The target is bacterial isopentenyl-diphosphate delta-isomerase.

Target sequence: MQRQVVLVDENDREVGTTDIDQAHLGKGQKHRALSVVLYRKKQGKTELLLQKRAETKPVFKGLWANTMCTNMRPGDEYMMRAVTRLEEEMGIKMRVEDLRTLYRFSYEANDWTNPGWGENELDTVVVGQWLGGMKLNPEEVEEAKWMEWGELQRDVKNKPEEYAPWLRMIVKDNRLIINSKKEK

Starting minibinder sequence: MERRFIEDGVLVEYSVIRLGGRPWLETHLADPEDPDIVFVVIQQIPDDATDDEIDAIVRDLVERAKAYIASQ

All structures and outcomes described here are computed predictions, not experimental measurements.

What does Q72L, at the binder's C-terminus, do to the starting design? Predicted binding is about the same. The binder's Gln72 hydrogen-bonds to the backbone of target Glu10, whereas leucine, with no polar group on its side chain, simply rests against that residue. The hydrogen bond therefore seems dispensable, and the starting design remains the current lead.

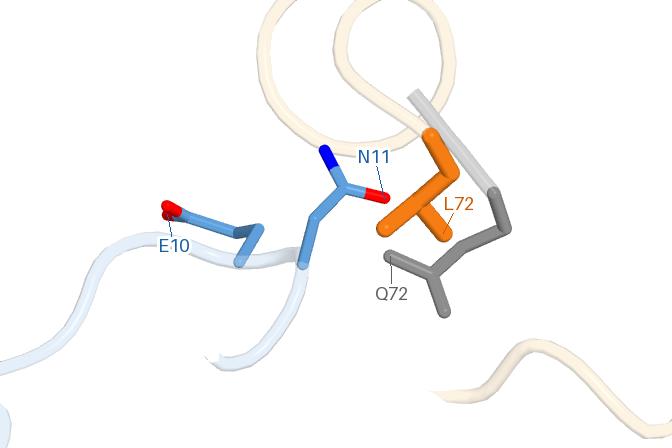
Q72L is shown near target Glu10 and Asn11, with the old side chain in gray, the new one in orange and target residues in blue. Only one of the repeated predictions is pictured each time, with dashes for its possible hydrogen bonds; only those that persist from model to model count as bonds in the text.

How does D36Q, in a binder loop, fare? It makes no appreciable difference in silico. Aspartate and glutamine both lie against target Arg175, so a negative charge appears unnecessary here. Binder Val38 gains a backbone hydrogen bond with target Ser106, and binder Val40 meets target Tyr107, but the mutant is not carried forward.

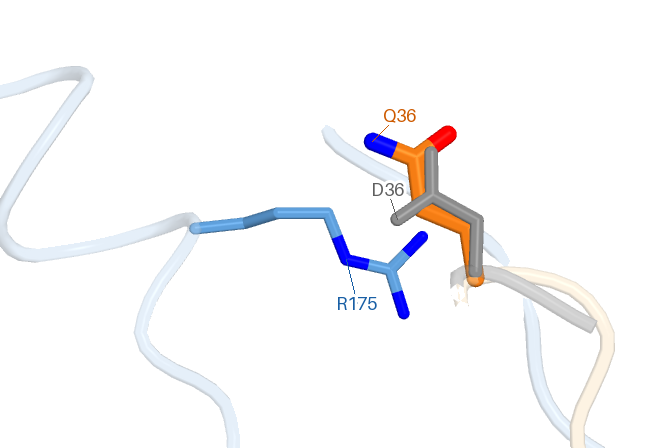
D36Q is shown beside target Arg175.

Is R64K, in the binder's helix, expected to help or hurt? Neither, as the prediction hardly moves. Lysine keeps the positive charge of arginine and forms the same salt bridge with target Glu108, which probably explains the tie. Arg64 stays.

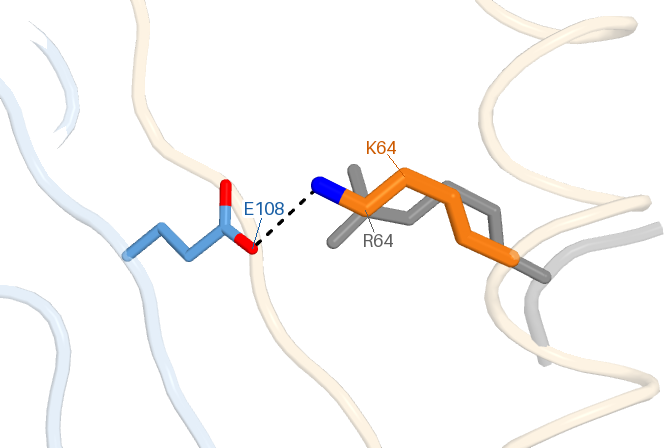
R64K is shown with target Glu108.

What follows from S71K, at the end of that helix? Predicted binding is essentially unchanged. Ser71 only grazes target Glu10 and Asn11, while Lys71 hydrogen-bonds to Asn11 through its backbone, something that needs no lysine side chain. Binder His28 and Val40 also come against target Lys172 and Tyr107, respectively, with no evident benefit. The current lead stands.

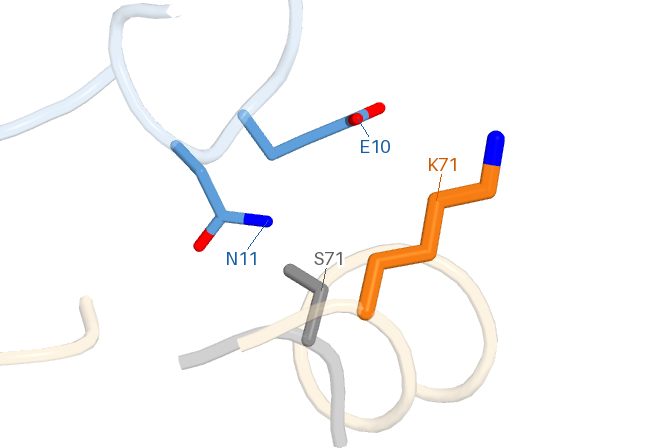
S71K is shown near target Glu10 and Asn11.

How does G20R/Q72K, which alters a binder loop and the C-terminus, compare? It is a better predicted binder. Gly20 scarcely reaches target Trp112, but Arg20 hydrogen-bonds to that residue's backbone and uses its own backbone to bond with target Glu161. Lys72 keeps the hydrogen bond that glutamine makes to the backbone of target Glu10 and also leans against that residue. The new loop bonds are a plausible cause, but neither substitution is tested alone, so the credit cannot be assigned. Both enter the current lead.

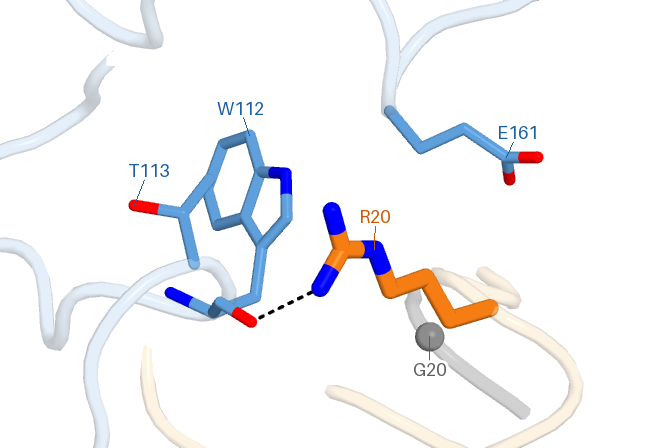
G20R is shown with target Trp112, Thr113 and Glu161.

What happens with E26K/F39Q, on the binder's third and fourth strands? Predicted binding is far weaker. In the current lead, Glu26 forms a salt bridge with target Arg168, and Phe39 lies over target Ser106 and Glu108. The mutant cannot be placed reliably on the target, so its contacts are unknown. Lysine would bring a positive charge toward Arg168, and glutamine would remove an aromatic surface. Either could contribute, and neither is kept.

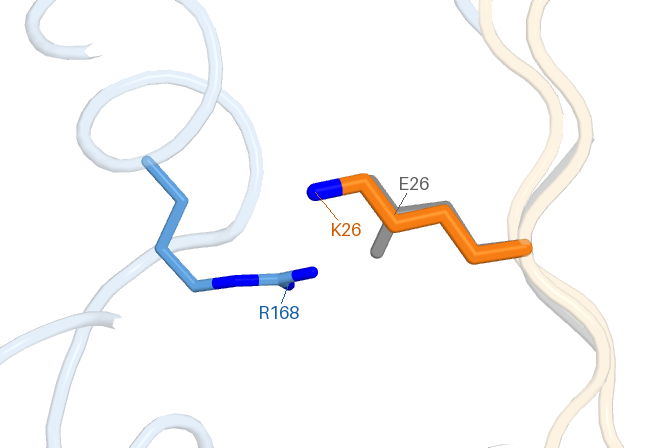
E26K is shown near target Arg168, with the mutant laid onto the earlier design's pose.

And what of E26R alone? It is a far poorer predicted binder and is discarded. Again no dependable bound arrangement emerges, but Phe39 is intact this time, so changing position 26 is enough to cause a large loss. The likely reason, which fits lysine too, is that attraction to target Arg168 turns into repulsion, in a patch that also holds the target's positive Lys172.

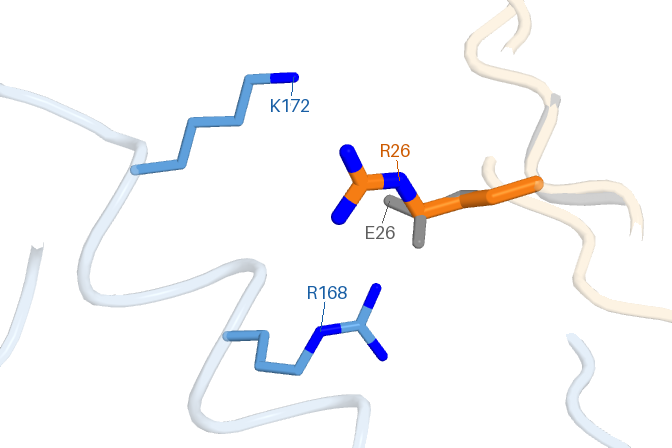
E26R is shown near target Arg168 and Lys172, with the mutant superimposed on the earlier design's pose.

What does H28W, further along the third strand, do? It brings a large predicted gain. His28 only brushes target Lys172, whereas Trp28 settles against both Met169 and Lys172. The broad indole ring presumably covers the methionine and the hydrocarbon part of the lysine in a way the smaller histidine cannot. Elsewhere, binder Glu13 recovers the salt bridge with Lys172 seen in the starting design, and binder Arg20 rests against target Trp112. This mutant becomes the current lead.

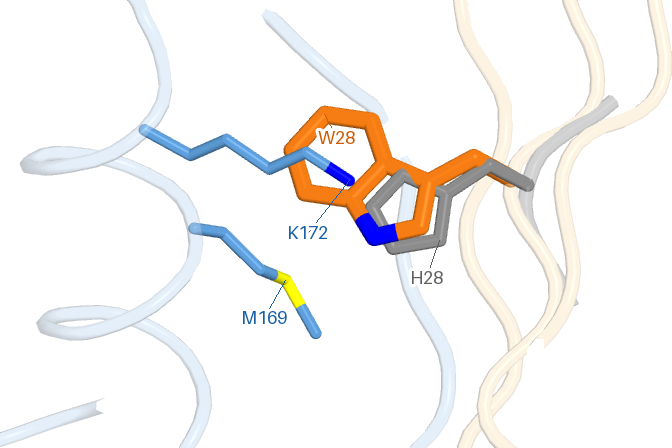
H28W is shown with target Met169 and Lys172.

How does the binder's fourth strand take V40P? The mutant outperforms the current lead in silico and replaces it. Val40 pairs its backbone with those of target Ser106 and Glu108, and touches Tyr107 and Met169. Proline has no amide hydrogen and gives up the Ser106 bond, but it keeps the other contacts and reaches target Phe105. Binder Ile17 and Val41 now meet target Pro160 and Glu108, respectively, and the backbone of binder Gln44 bonds to target Asn110. Proline often disrupts strands, yet here a closer fit seems to outweigh the lost bond.

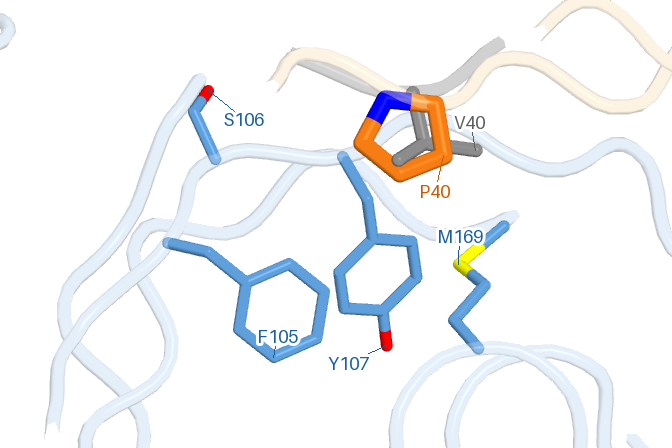
V40P is shown among target Phe105, Ser106, Tyr107 and Met169.

Does the neighbouring substitution F39Y change the prediction? Not appreciably. Tyrosine retains the contacts of phenylalanine with target Ser106 and Glu108, touches Tyr107 and adds a hydrogen bond to Glu108, while binder Val38 loses touch with target Phe105. These changes may offset one another. Phe39 is retained.

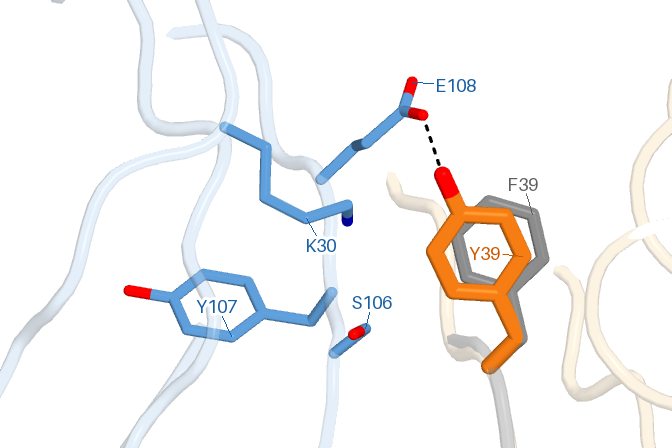
F39Y is shown with target Lys30, Ser106, Tyr107 and Glu108.

What is the effect of S71A in the helix? It is neutral in silico and is not adopted. The hydrogen bond to target Asn11 comes from the binder's backbone, so it survives removal of the serine hydroxyl. Alanine also touches target Glu10, apparently to little effect.

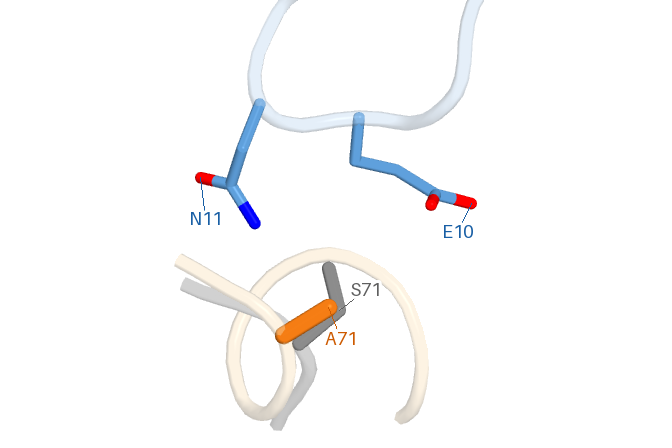
S71A is shown beside target Glu10 and Asn11.

How does L19S/P40M, on the second and fourth strands, perform? It is a large predicted loss. Leu19 nestles against target Trp112, Pro160 and Glu161, but the small, polar serine only skims Trp112 and Glu161. Met40 keeps the backbone bond with target Glu108 and the contacts with Tyr107 and Met169, while trading Phe105 for Pro165. Binder Val38, Phe39 and Ile42 lose their respective contacts with target Phe105, Glu108 and Met169, although binder Lys72 gains a hydrogen bond to target Asn11. Lost hydrophobic cover at position 19, a strand disturbed by the longer methionine, or both could be responsible. The current lead is unchanged.

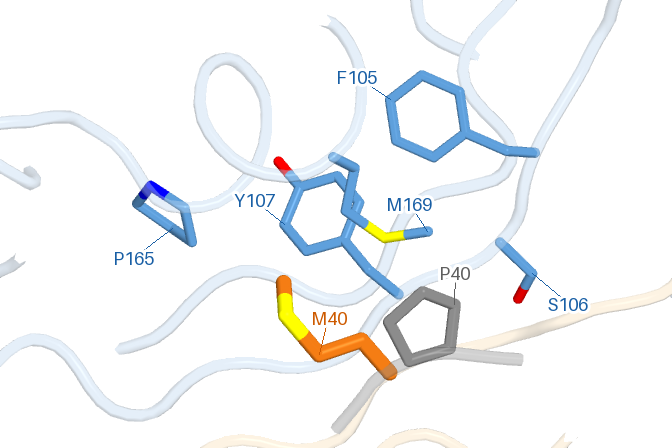
P40M is shown among target Phe105, Ser106, Tyr107, Pro165 and Met169.

What if R64M removes a positive charge from the helix? Predicted binding stays about level. The salt bridge with target Glu108 gives way to simple contact, and binder Val38 moves off target Phe105. Since arginine, lysine and methionine all serve similarly, the salt bridge probably contributes little. Arg64 remains.

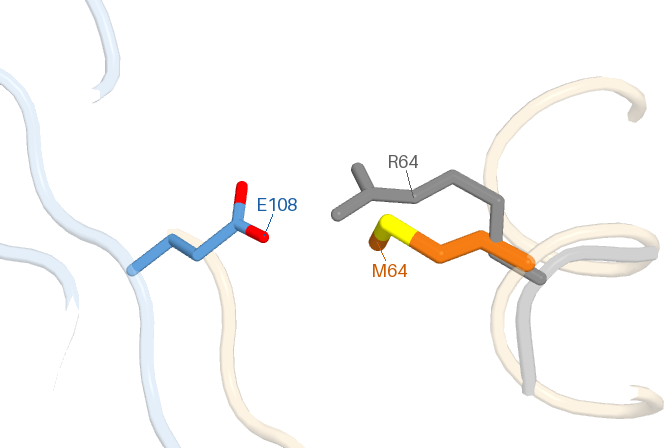
R64M is shown with target Glu108.

Is W24F, on the third strand, expected to help or hurt? It is expected to help, and it joins the current lead. Both rings lie against target Asn110 and Trp112, so their own contacts do not explain the difference. Binder Arg22 does gain a hydrogen bond to the backbone of Trp112, which suggests that the smaller ring may let nearby residues settle more favorably.

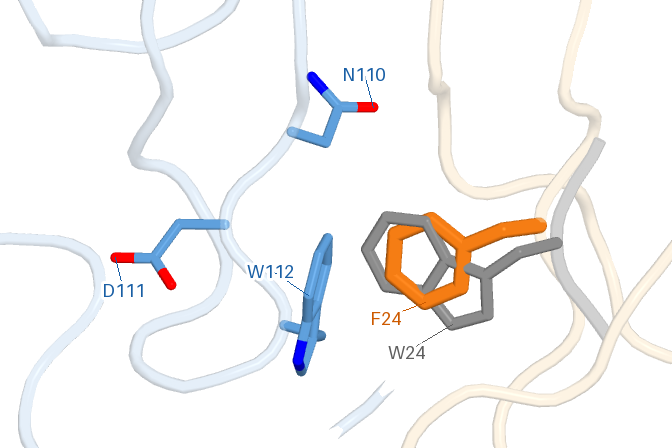
W24F is shown with target Asn110, Asp111 and Trp112.

What do the strand and helix substitutions F39Y/S71A achieve together? The mutant is a comparable predicted binder. Tyr39 again adds contact with target Tyr107 and a hydrogen bond to Glu108, and Ala71 touches target Glu10 while keeping its backbone bond to Asn11. Combining these individually neutral changes reveals no cooperation, and the pair is set aside.

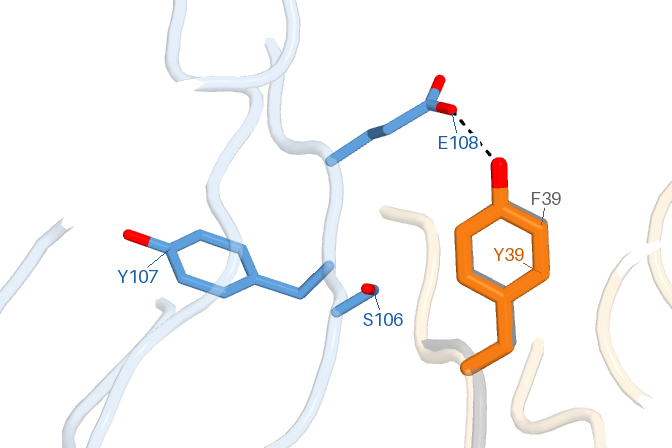
F39Y is shown with target Ser106, Tyr107 and Glu108.

How does F39Y fare alone, now that the binder carries Phe24? Predicted binding is much the same, so Phe39 stays. Tyrosine makes the same additions at target Tyr107 and Glu108, this time with no contact lost elsewhere, so the earlier loss at binder Val38 cannot be the whole explanation. Perhaps the new hydrogen bond merely replaces bonds that the hydroxyl and carboxylate would otherwise make with water.

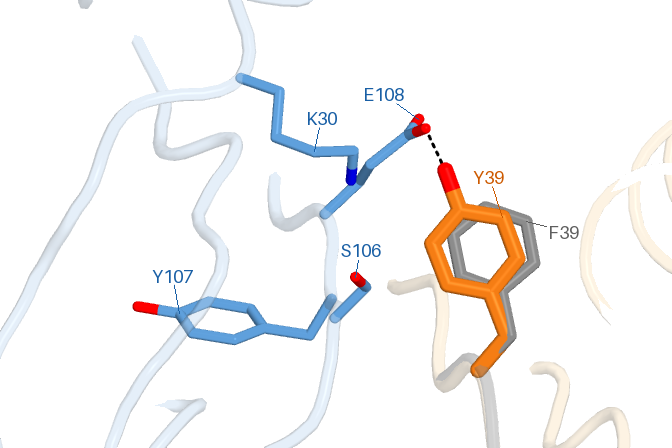
F39Y is shown near target Lys30, Ser106, Tyr107 and Glu108.

What comes of L19R, on the second strand? It underperforms in silico and is dropped. Arginine still reaches target Trp112 and Glu161, but it loses leucine's contact with Pro160 and brings a positive charge close to target Arg168. Binder Ile17 also parts from Pro160, and binder Val38 and Pro40 from target Phe105, while binder Arg20 gains contact with target Thr113. Repulsion may play a part, but a preference for a hydrophobic side chain at position 19 would fit both this mutant and the one containing serine.

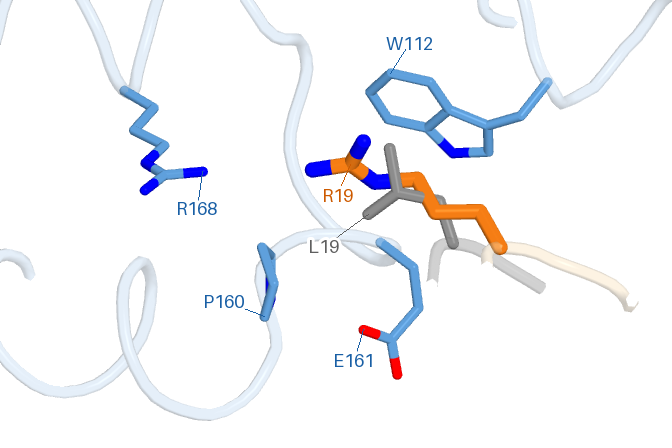
L19R is shown with target Trp112, Pro160, Glu161 and Arg168.

What does S71A do by itself in the binder carrying Phe24? It gives neither a predicted gain nor a loss. As before, alanine preserves the backbone bond to target Asn11 and adds contact with Glu10, consistent with this side chain mattering little. Ser71 is kept.

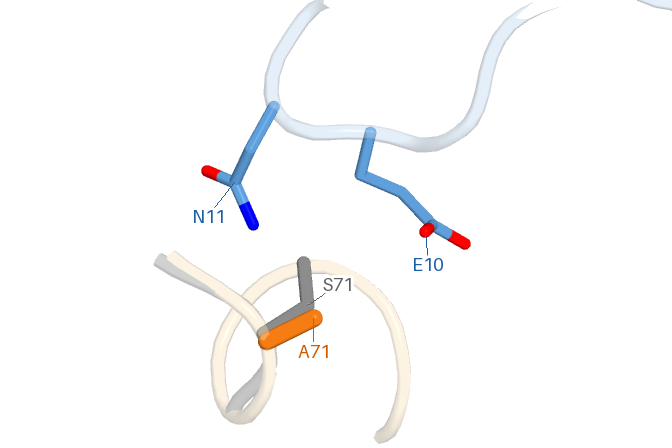
S71A is shown near target Glu10 and Asn11.

The best design overall carries G20R/W24F/H28W/V40P/Q72K. It is a far better predicted binder than the starting design, and its interface is modelled with confidence.

Final sequence: MERRFIEDGVLVEYSVIRLRGRPFLETWLADPEDPDIVFPVIQQIPDDATDDEIDAIVRDLVERAKAYIASK

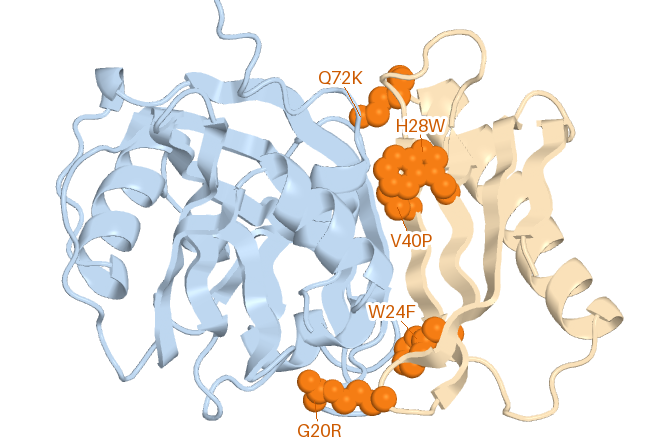
The whole final complex is shown with the target in pale blue, the binder in pale orange and the side chains that differ from the start as orange spheres.

Taken together, the predictions favor a binder whose fourth strand pairs with the target's backbone at Glu108 and Asn110, through binder positions 40 and 42. Around that pairing they favor nonpolar cover for target Phe105, Tyr107, Pro165 and Met169, supplied by binder Val38, Pro40 and Ile42, with proline preferred to valine at position 40. A large aromatic side chain at binder position 28, lying over target Met169 and Lys172, gives the clearest predicted gain.

Near target Trp112, the predictions favor a hydrophobic leucine at binder position 19 and phenylalanine over tryptophan at 24. They also favor acidic partners for the target's basic patch, with binder Glu26 facing Arg168 and binder Glu13, which is never varied, facing Lys172. The binder's Arg20 and Lys72 are supported only as a pair.

The changes to avoid are a positive charge at binder position 26 or 19, both close to target Arg168, and the combination of Ser19 with Met40. Binder positions 36, 64 and 71 tolerate the alternatives tried, and position 39 accepts phenylalanine or tyrosine, but added contacts at these sites bring no stronger predicted binding.